Engineer: The target is a DUF2267 domain-containing protein from a Hyphomicrobiales bacterium: MQDLVISIAAKMGIDEALAEKAVSIVLSLVQSQGDDGLVGQLFEKMPGADALATAGTTAIENGDGGGGLMGKLGGMLGGGAGDIMAAVAQLKSDGLDPSQIKEVGGEVLGFAKEKGGADLVDQITSSIPGLEKFL

The starting antibody Fv, numbered sequentially along each chain, is: VH: DVKLVESGGGLVKLGGSLKLSCAASGFLFGFYKMSWVRQTPEKRLELVAVINGGGSHTYYPDTVKGRFTISRDNAQNTLYLQMSSLKSEDTALYYCARKSQSSFGYIEYWGQGTTLTVSS VL: DVVMTQTPLSLPVSLGDQASISCRSSQSLLGPNGNSYLHWYLQKPGQSPKLLIYKASNRASGVPDRFSGSGSGTDFTLKISRVEAEDLGVYFCSQSLQTLPTFGGGTKLEIK

Modelled complex:
Amino acid sequence: MQDLVISIAAKMGIDEALAEKAVSIVLSLVQSQGDDGLVGQLFEKMPGADALATAGTTAIENGDGGGGLMGKLGGMLGGGAGDIMAAVAQLKSDGLDPSQIKEVGGEVLGFAKEKGGADLVDQITSSIPGLEKFL
Amino acid sequence: DVKLVESGGGLVKLGGSLKLSCAASGFLFGFYKMSWVRQTPEKRLELVAVINGGGSHTYYPDTVKGRFTISRDNAQNTLYLQMSSLKSEDTALYYCARKSQSSFGYIEYWGQGTTLTVSS
Amino acid sequence: DVVMTQTPLSLPVSLGDQASISCRSSQSLLGPNGNSYLHWYLQKPGQSPKLLIYKASNRASGVPDRFSGSGSGTDFTLKISRVEAEDLGVYFCSQSLQTLPTFGGGTKLEIK
Repeated sequence: MQDLVISIAAKMGIDEALAEKAVSIVLSLVQSQGDDGLVGQLFEKMPGADALATAGTTAIENGDGGGGLMGKLGGMLGGGAGDIMAAVAQLKSDGLDPSQIKEVGGEVLGFAKEKGGADLVDQITSSIPGLEKFL
Repeated sequence: DVKLVESGGGLVKLGGSLKLSCAASGFLFGFYKMSWVRQTPEKRLELVAVINGGGSHTYYPDTVKGRFTISRDNAQNTLYLQMSSLKSEDTALYYCARKSQSSFGYIEYWGQGTTLTVSS
Repeated sequence: DVVMTQTPLSLPVSLGDQASISCRSSQSLLGPNGNSYLHWYLQKPGQSPKLLIYKASNRASGVPDRFSGSGSGTDFTLKISRVEAEDLGVYFCSQSLQTLPTFGGGTKLEIK
């Protein structure tokens, strides 16, 4: 996972701490919204993904961009759409614009396809409503 | 502070139905996998349902499949277990449980439980 | 389903004794990355179960270092180096390798 973080930081011209936080938030969405068994298979092939996904959830829970208290209230929008909006709000609060958010998402999913295979990742992402708007 | 508070238990006749609720607080509810675990009168533990954070994927053991339905309302931070066609074997203390975020699938937090008694 | 077998069913001890609880699984709990999908819970009298040990050997937050877990594959052990009154209760092992976890039958740790 560290190589992905370093690559994103270099590609996007952002520091590694921000890149790691952004990766963490994207992985948090995949973990919370995806099929438990399929996500488990994917994360077994991505050592460190579990820890990053957990950190991403914590960042949304404790963040100041509407992801903190508003993230805890994000369930008030109902279902997966509310959770995605909480994650996007946190990424925006951290200083990423919509194109950067899409780029991070694309890089994470591309890395996931490299490690777990395109079929596994496509099954996971197709089951998450609204995710395609941000990838 | 994570809190899980179950409610809705009671006495139900064979073949009856009952819906359990679990009020969750202190964490970003929609991001956590949740489960129901029951403890039989013999003190054995059995997981009876799992649901992912978004609510789109659910899992059941054969002993309850087709009779029990787990669901969640992330807007109200509430987990549900709808039970139907109840059998005497379903008599148990039912716990709401929050699973670890990790793929290792262990339970981090348990509620206090609510009791279902199925009578003939 | 993976069957989890605990021994003993009851373990009477004196305070200060070492205690050892065995858990066996009907198939290996070793995952692809070498991690063990075996966890321990403690249910104190009148309370809900609480996580004690995860991934065979990792203590949960707030668990004293007198608790240790070991083992791999199908054979696992929970040890308590010096039993205290607060350690009394029922210990359960659990596997999470399958989509639906299963539990051992429990071991009651009680005073002689």

How does it sit?

Analyst: All structures and binding effects here are predictions, so experiments might show otherwise. In CDR-H1, heavy F31 lies against target S28, L29, S32, T57, I60 and D83. Heavy K33 forms a salt bridge with target D36, CDR-H2 follows target S32 to D36, and CDR-H3 hydrogen-bonds to target Q31, D50 and T57. CDR-L1 gathers around target E44.

Engineer: Can you tell me whether heavy F31G, H57N and Q101R together improve or worsen binding?

Analyst: They are predicted to worsen it greatly, leaving no reliable pose. Glycine removes the broadly contacting ring, while the other mutations replace a histidine touching target D35 and a glutamine bonded to target Q31 and T57. No mutation can be blamed individually.

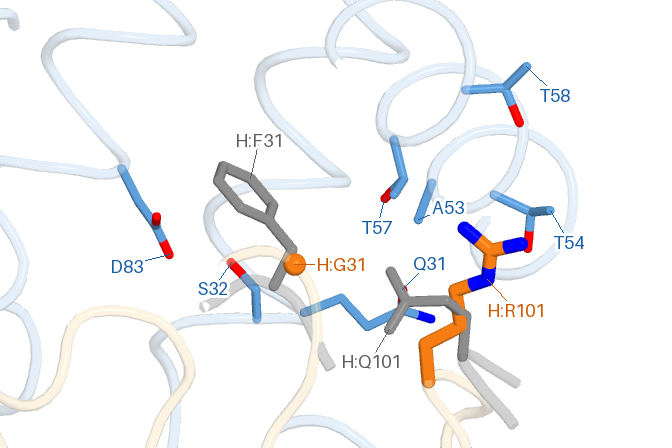
Heavy Q101R and F31G, with old side chains gray, new ones orange, and target residues including Q31, S32, T57 and D83 blue. Here and below, any dashes link polar atoms that lie close in one sampled model; the description keeps to bonds found in a majority of the models.

Engineer: Would one anticipate light N33D binding less well than the starting design?

Analyst: No, better binding is predicted, and it becomes the incumbent. Light residues 33 and 37 lose their hydrogen bonds to target E44, while heavy Q101 gains contact with target T54 and heavy S102 bonds to target D50. The aspartate has no stable partner, so any benefit seems indirect.

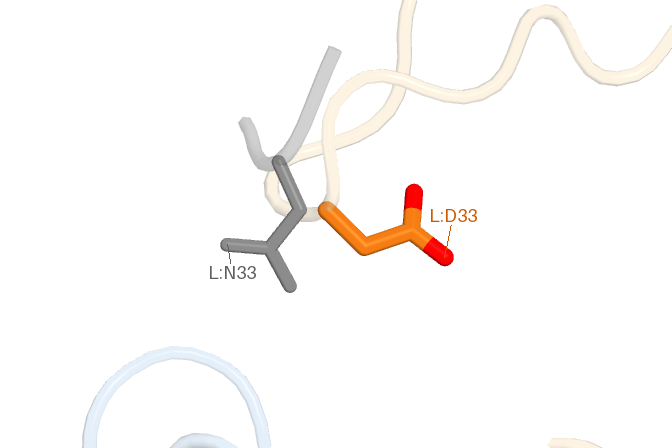
Light N33D, with the old binder overlaid on the new pose and no target residue near enough to draw.

Engineer: Does combining heavy G30R, heavy H57Q and light T99R improve binding?

Analyst: No, predicted binding is far worse, with no dependable placement. Previously, heavy G30 skims target S32, Q33 and D83, heavy H57 bonds to target S127, and light T99 bonds to target D36. The arginines may crowd the interface, but the effects cannot be separated.

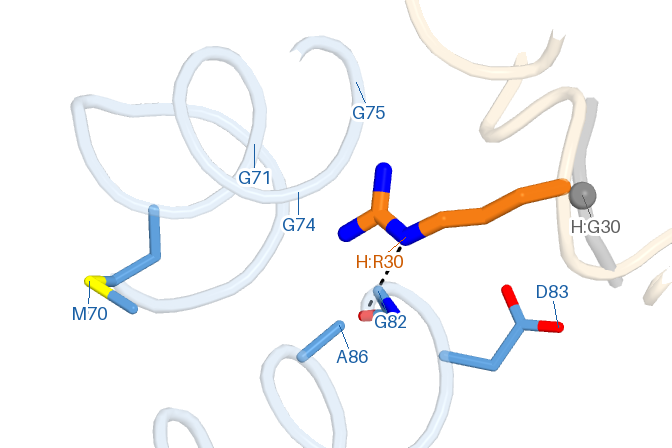
Heavy G30R near target G74, G75, D83 and A86.

Engineer: Does heavy F31M improve or worsen binding?

Analyst: Neither; it is predicted to be neutral, so the incumbent stays. Methionine keeps contact with target S28, L29, S32 and D83 but loses T57 and I60. New backbone bonds from heavy G30 and G54 to target Q33 may compensate.

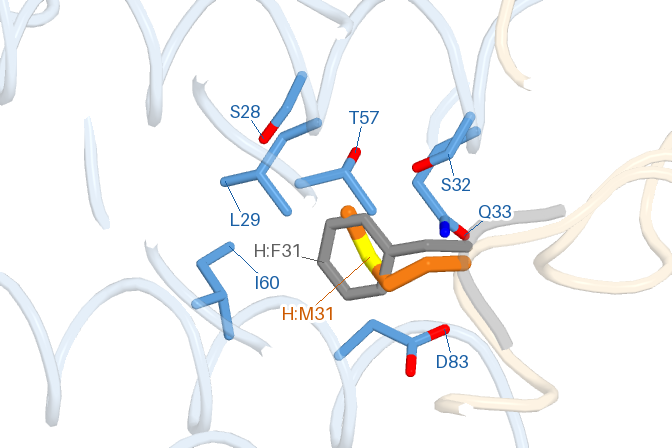
Heavy F31M among target S28, L29, S32, T57, I60 and D83.

Engineer: Would one expect heavy S102E with light P32S and D33S to weaken binding?

Analyst: No, much better binding is expected, making this the incumbent. Both light serines hydrogen-bond to target E44, with light S32 also using its backbone, where proline has no amide hydrogen to donate. Heavy F104 gains contact with that glutamate too. Heavy E102 rests against target D50 without the former hydrogen bond, and heavy Y32 releases target E61. Small donors plausibly suit target E44, though no mutation earns the credit alone.

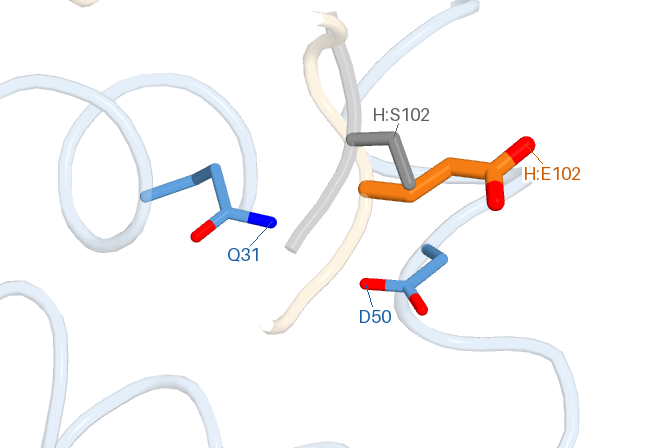
Heavy S102E beside target Q31 and D50.

Engineer: Does light N35E improve binding?

Analyst: No, it makes predicted binding worse. The asparagine only grazes target E44, and the glutamate finds no lasting contact. Repulsion between the acids is possible, but the contacts explain little.

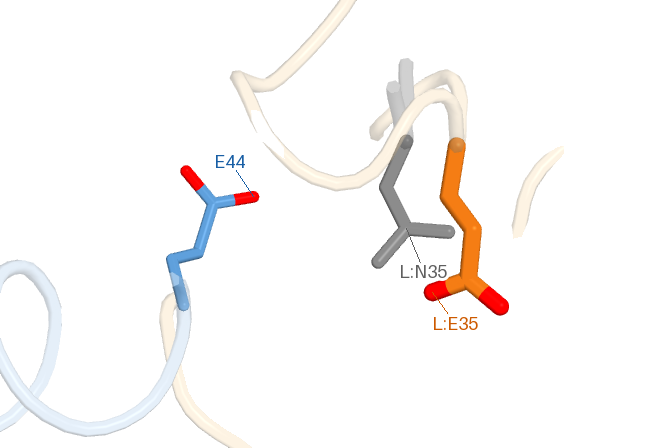
Light N35E beside target E44.

Engineer: Can you tell me whether heavy G54N, heavy S103F and light G31P help or hurt?

Analyst: Together they are predicted to hurt badly. Heavy residue 54 trades its backbone bond with target G80 for a bond to target Q33. Heavy F103 still touches target G40 but loses the bonds to target D50. Light residue 31 loses its slight contact with target E44, and light S32 its backbone bond there. The salt bridge from heavy K99 to target D36 also goes, so the damage looks widespread.

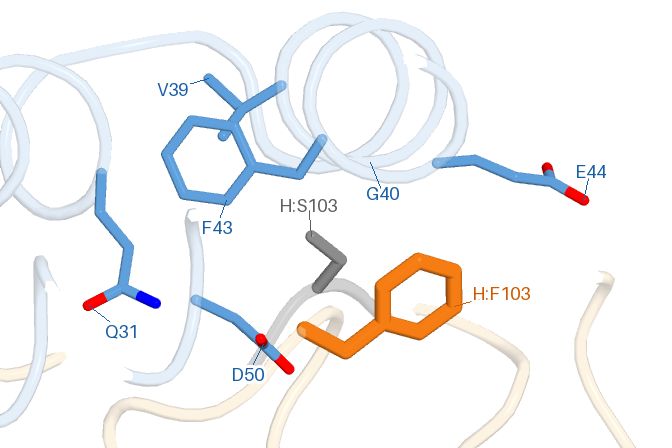
Heavy S103F among target G40, F43, E44 and D50.

Engineer: Would heavy F31M, made on this incumbent, be expected to bind less well?

Analyst: No, comparable binding is expected, and phenylalanine stays. Methionine holds target S28, S32, T57 and D83 but loses L29 and I60, while heavy Y32 regains target E61. A flexible hydrophobic side chain apparently can stand in for the ring.

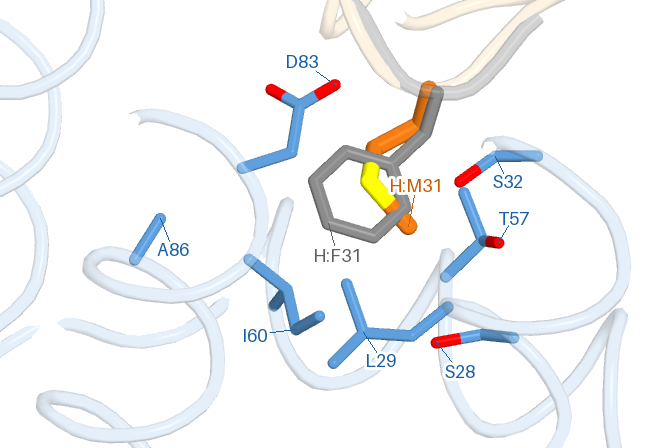
Heavy F31M with target S28, S32, T57, D83 and A86.

Engineer: Does the variant with heavy G30N, heavy E102N and light S33K bind better?

Analyst: No, modelled binding is far worse, and no credible pose emerges. It enlarges a glycine close to the target and replaces both the glutamate against target D50 and a serine bonded to target E44. Lysine might seem suited to that acid, but its own effect is unresolved.

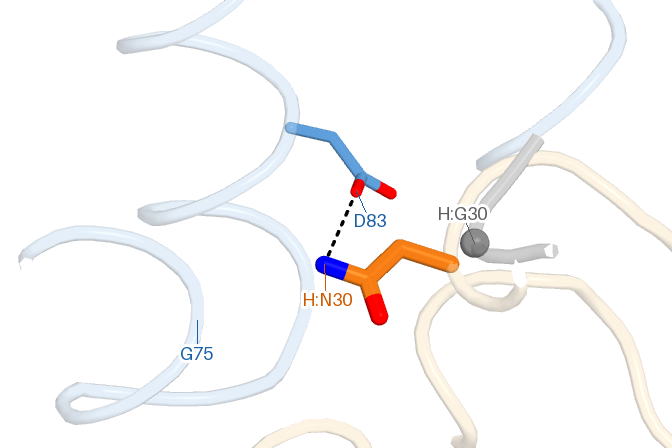
Heavy G30N near target G75 and D83.

Engineer: Does heavy N52L strengthen or weaken binding?

Analyst: It weakens predicted binding sharply. Asparagine hydrogen-bonds to the backbone of target Q33, whereas leucine merely leans on target G34 and D35. Heavy H57 also loses its contact with target D35 and its bond to the target S127 backbone. This stretch probably needs a polar partner.

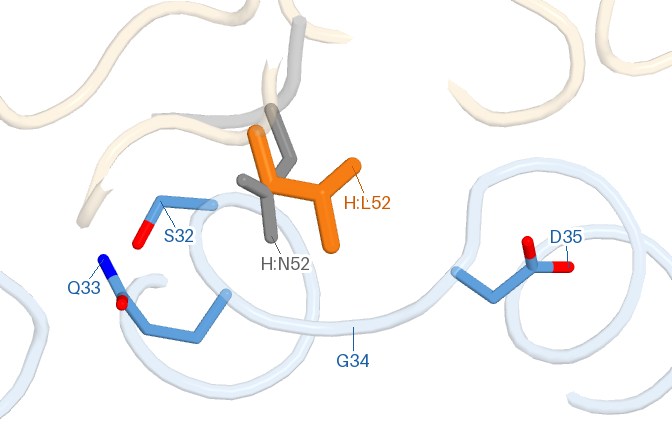
Heavy N52L beside target S32, Q33, G34 and D35.

Engineer: Would one anticipate weaker binding from heavy F104Y?

Analyst: No, similar binding is predicted, and the incumbent stands. Either ring lies against target G40 and E44. The hydroxyl adds a bond to the target Q41 backbone without evident benefit, perhaps because it gives up bonds to water.

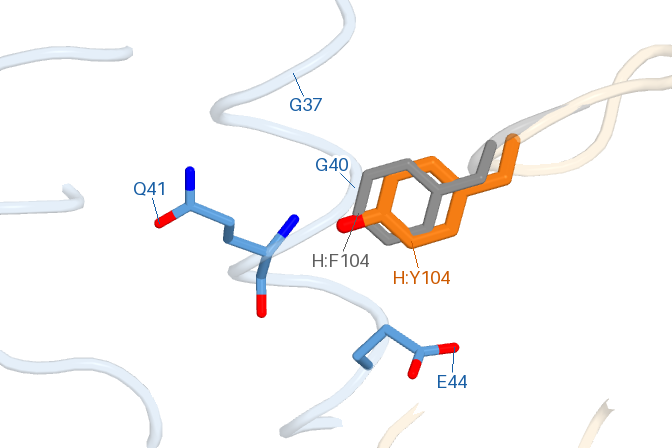
Heavy F104Y beside target G37, G40, Q41 and E44.

Engineer: Does heavy S103N improve binding?

Analyst: No, it is computed to be roughly neutral, so serine stays. Asparagine keeps the target G40 contact and the backbone bond to target D50. It loses serine's side-chain bond to that aspartate, but touches target F43 and bonds to target E44 and the G40 backbone, apparently an even exchange.

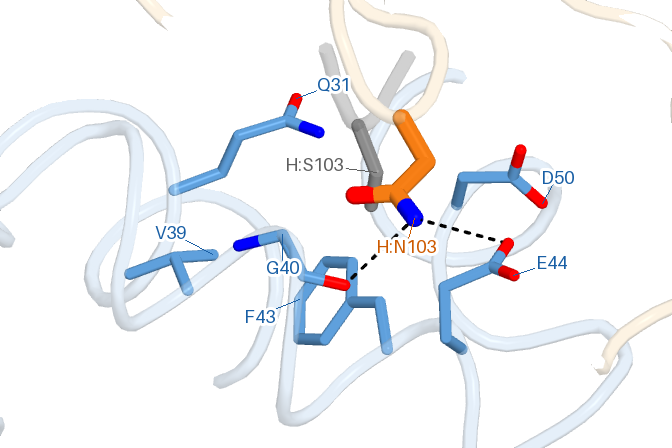
Heavy S103N among target G40, F43, E44 and D50.

Engineer: Do heavy F31L, heavy G54E and light S33F improve or worsen binding?

Analyst: They worsen it severely in the prediction, which offers no trustworthy pose. The variant removes the heavy F31 ring and a hydroxyl bonded to target E44, and puts an acid where glycine meets the target G80 backbone. Any of these could contribute.

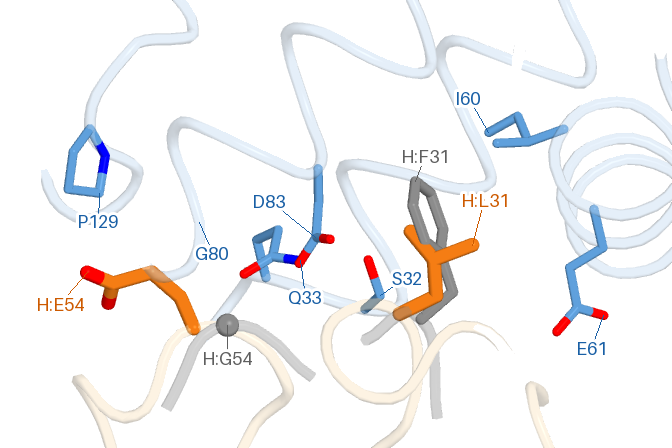
Heavy F31L and G54E with target S32, Q33, I60, G80 and D83.

Engineer: Would one expect heavy S103D to bind less well than the incumbent?

Analyst: Yes, far weaker binding is expected, with no settled pose. Serine hydrogen-bonds to target D50, and target E44 is nearby. Since the similarly sized asparagine is tolerated, charge repulsion is the likely cause.

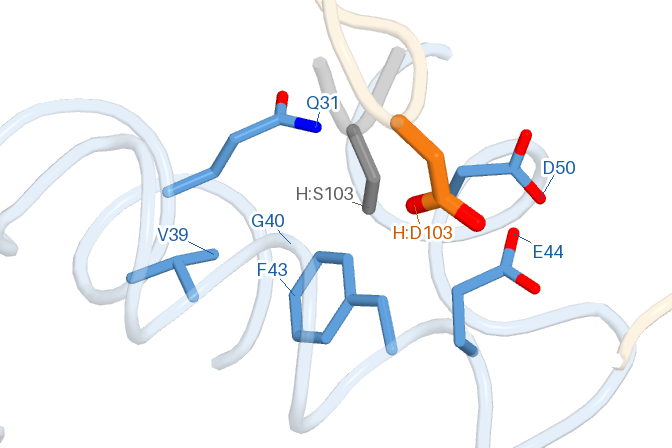
Heavy S103D among target G40, F43, E44 and D50.

Engineer: Which design is best overall?

Analyst: The one carrying heavy S102E, light P32S and light N33S, the latter reached through aspartate. It is predicted to bind far better than the start, with moderate confidence in its interface: VH: DVKLVESGGGLVKLGGSLKLSCAASGFLFGFYKMSWVRQTPEKRLELVAVINGGGSHTYYPDTVKGRFTISRDNAQNTLYLQMSSLKSEDTALYYCARKSQESFGYIEYWGQGTTLTVSS VL: DVVMTQTPLSLPVSLGDQASISCRSSQSLLGSSGNSYLHWYLQKPGQSPKLLIYKASNRASGVPDRFSGSGSGTDFTLKISRVEAEDLGVYFCSQSLQTLPTFGGGTKLEIK

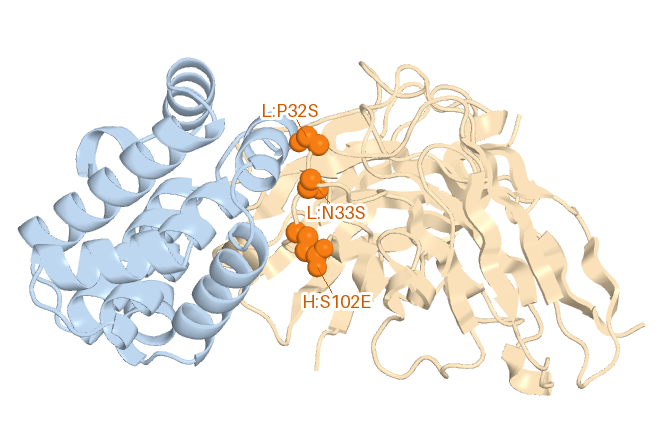
The final complex, with the target pale blue, the binder pale orange and side chains differing from the start as orange spheres.

Engineer: What does this target want from a binder?

Analyst: The predictions favor a large hydrophobic residue, phenylalanine or methionine, at heavy 31 against the target's helices, and asparagine at heavy 52 for the target Q33 backbone. The target's acids are met largely by donors: serines at light 32 and 33 for target E44, serine or asparagine at heavy 103 for target D50, and the unvaried heavy K33 and K99 for target D36. Heavy 104 accepts phenylalanine or tyrosine.

They disfavor leucine at heavy 52, aspartate at heavy 103 and glutamate at light 35, although acids are tolerated at light 33 and heavy 102. Keeping the glycines at heavy 30 and 54 looks prudent, but that evidence comes only from combined mutations.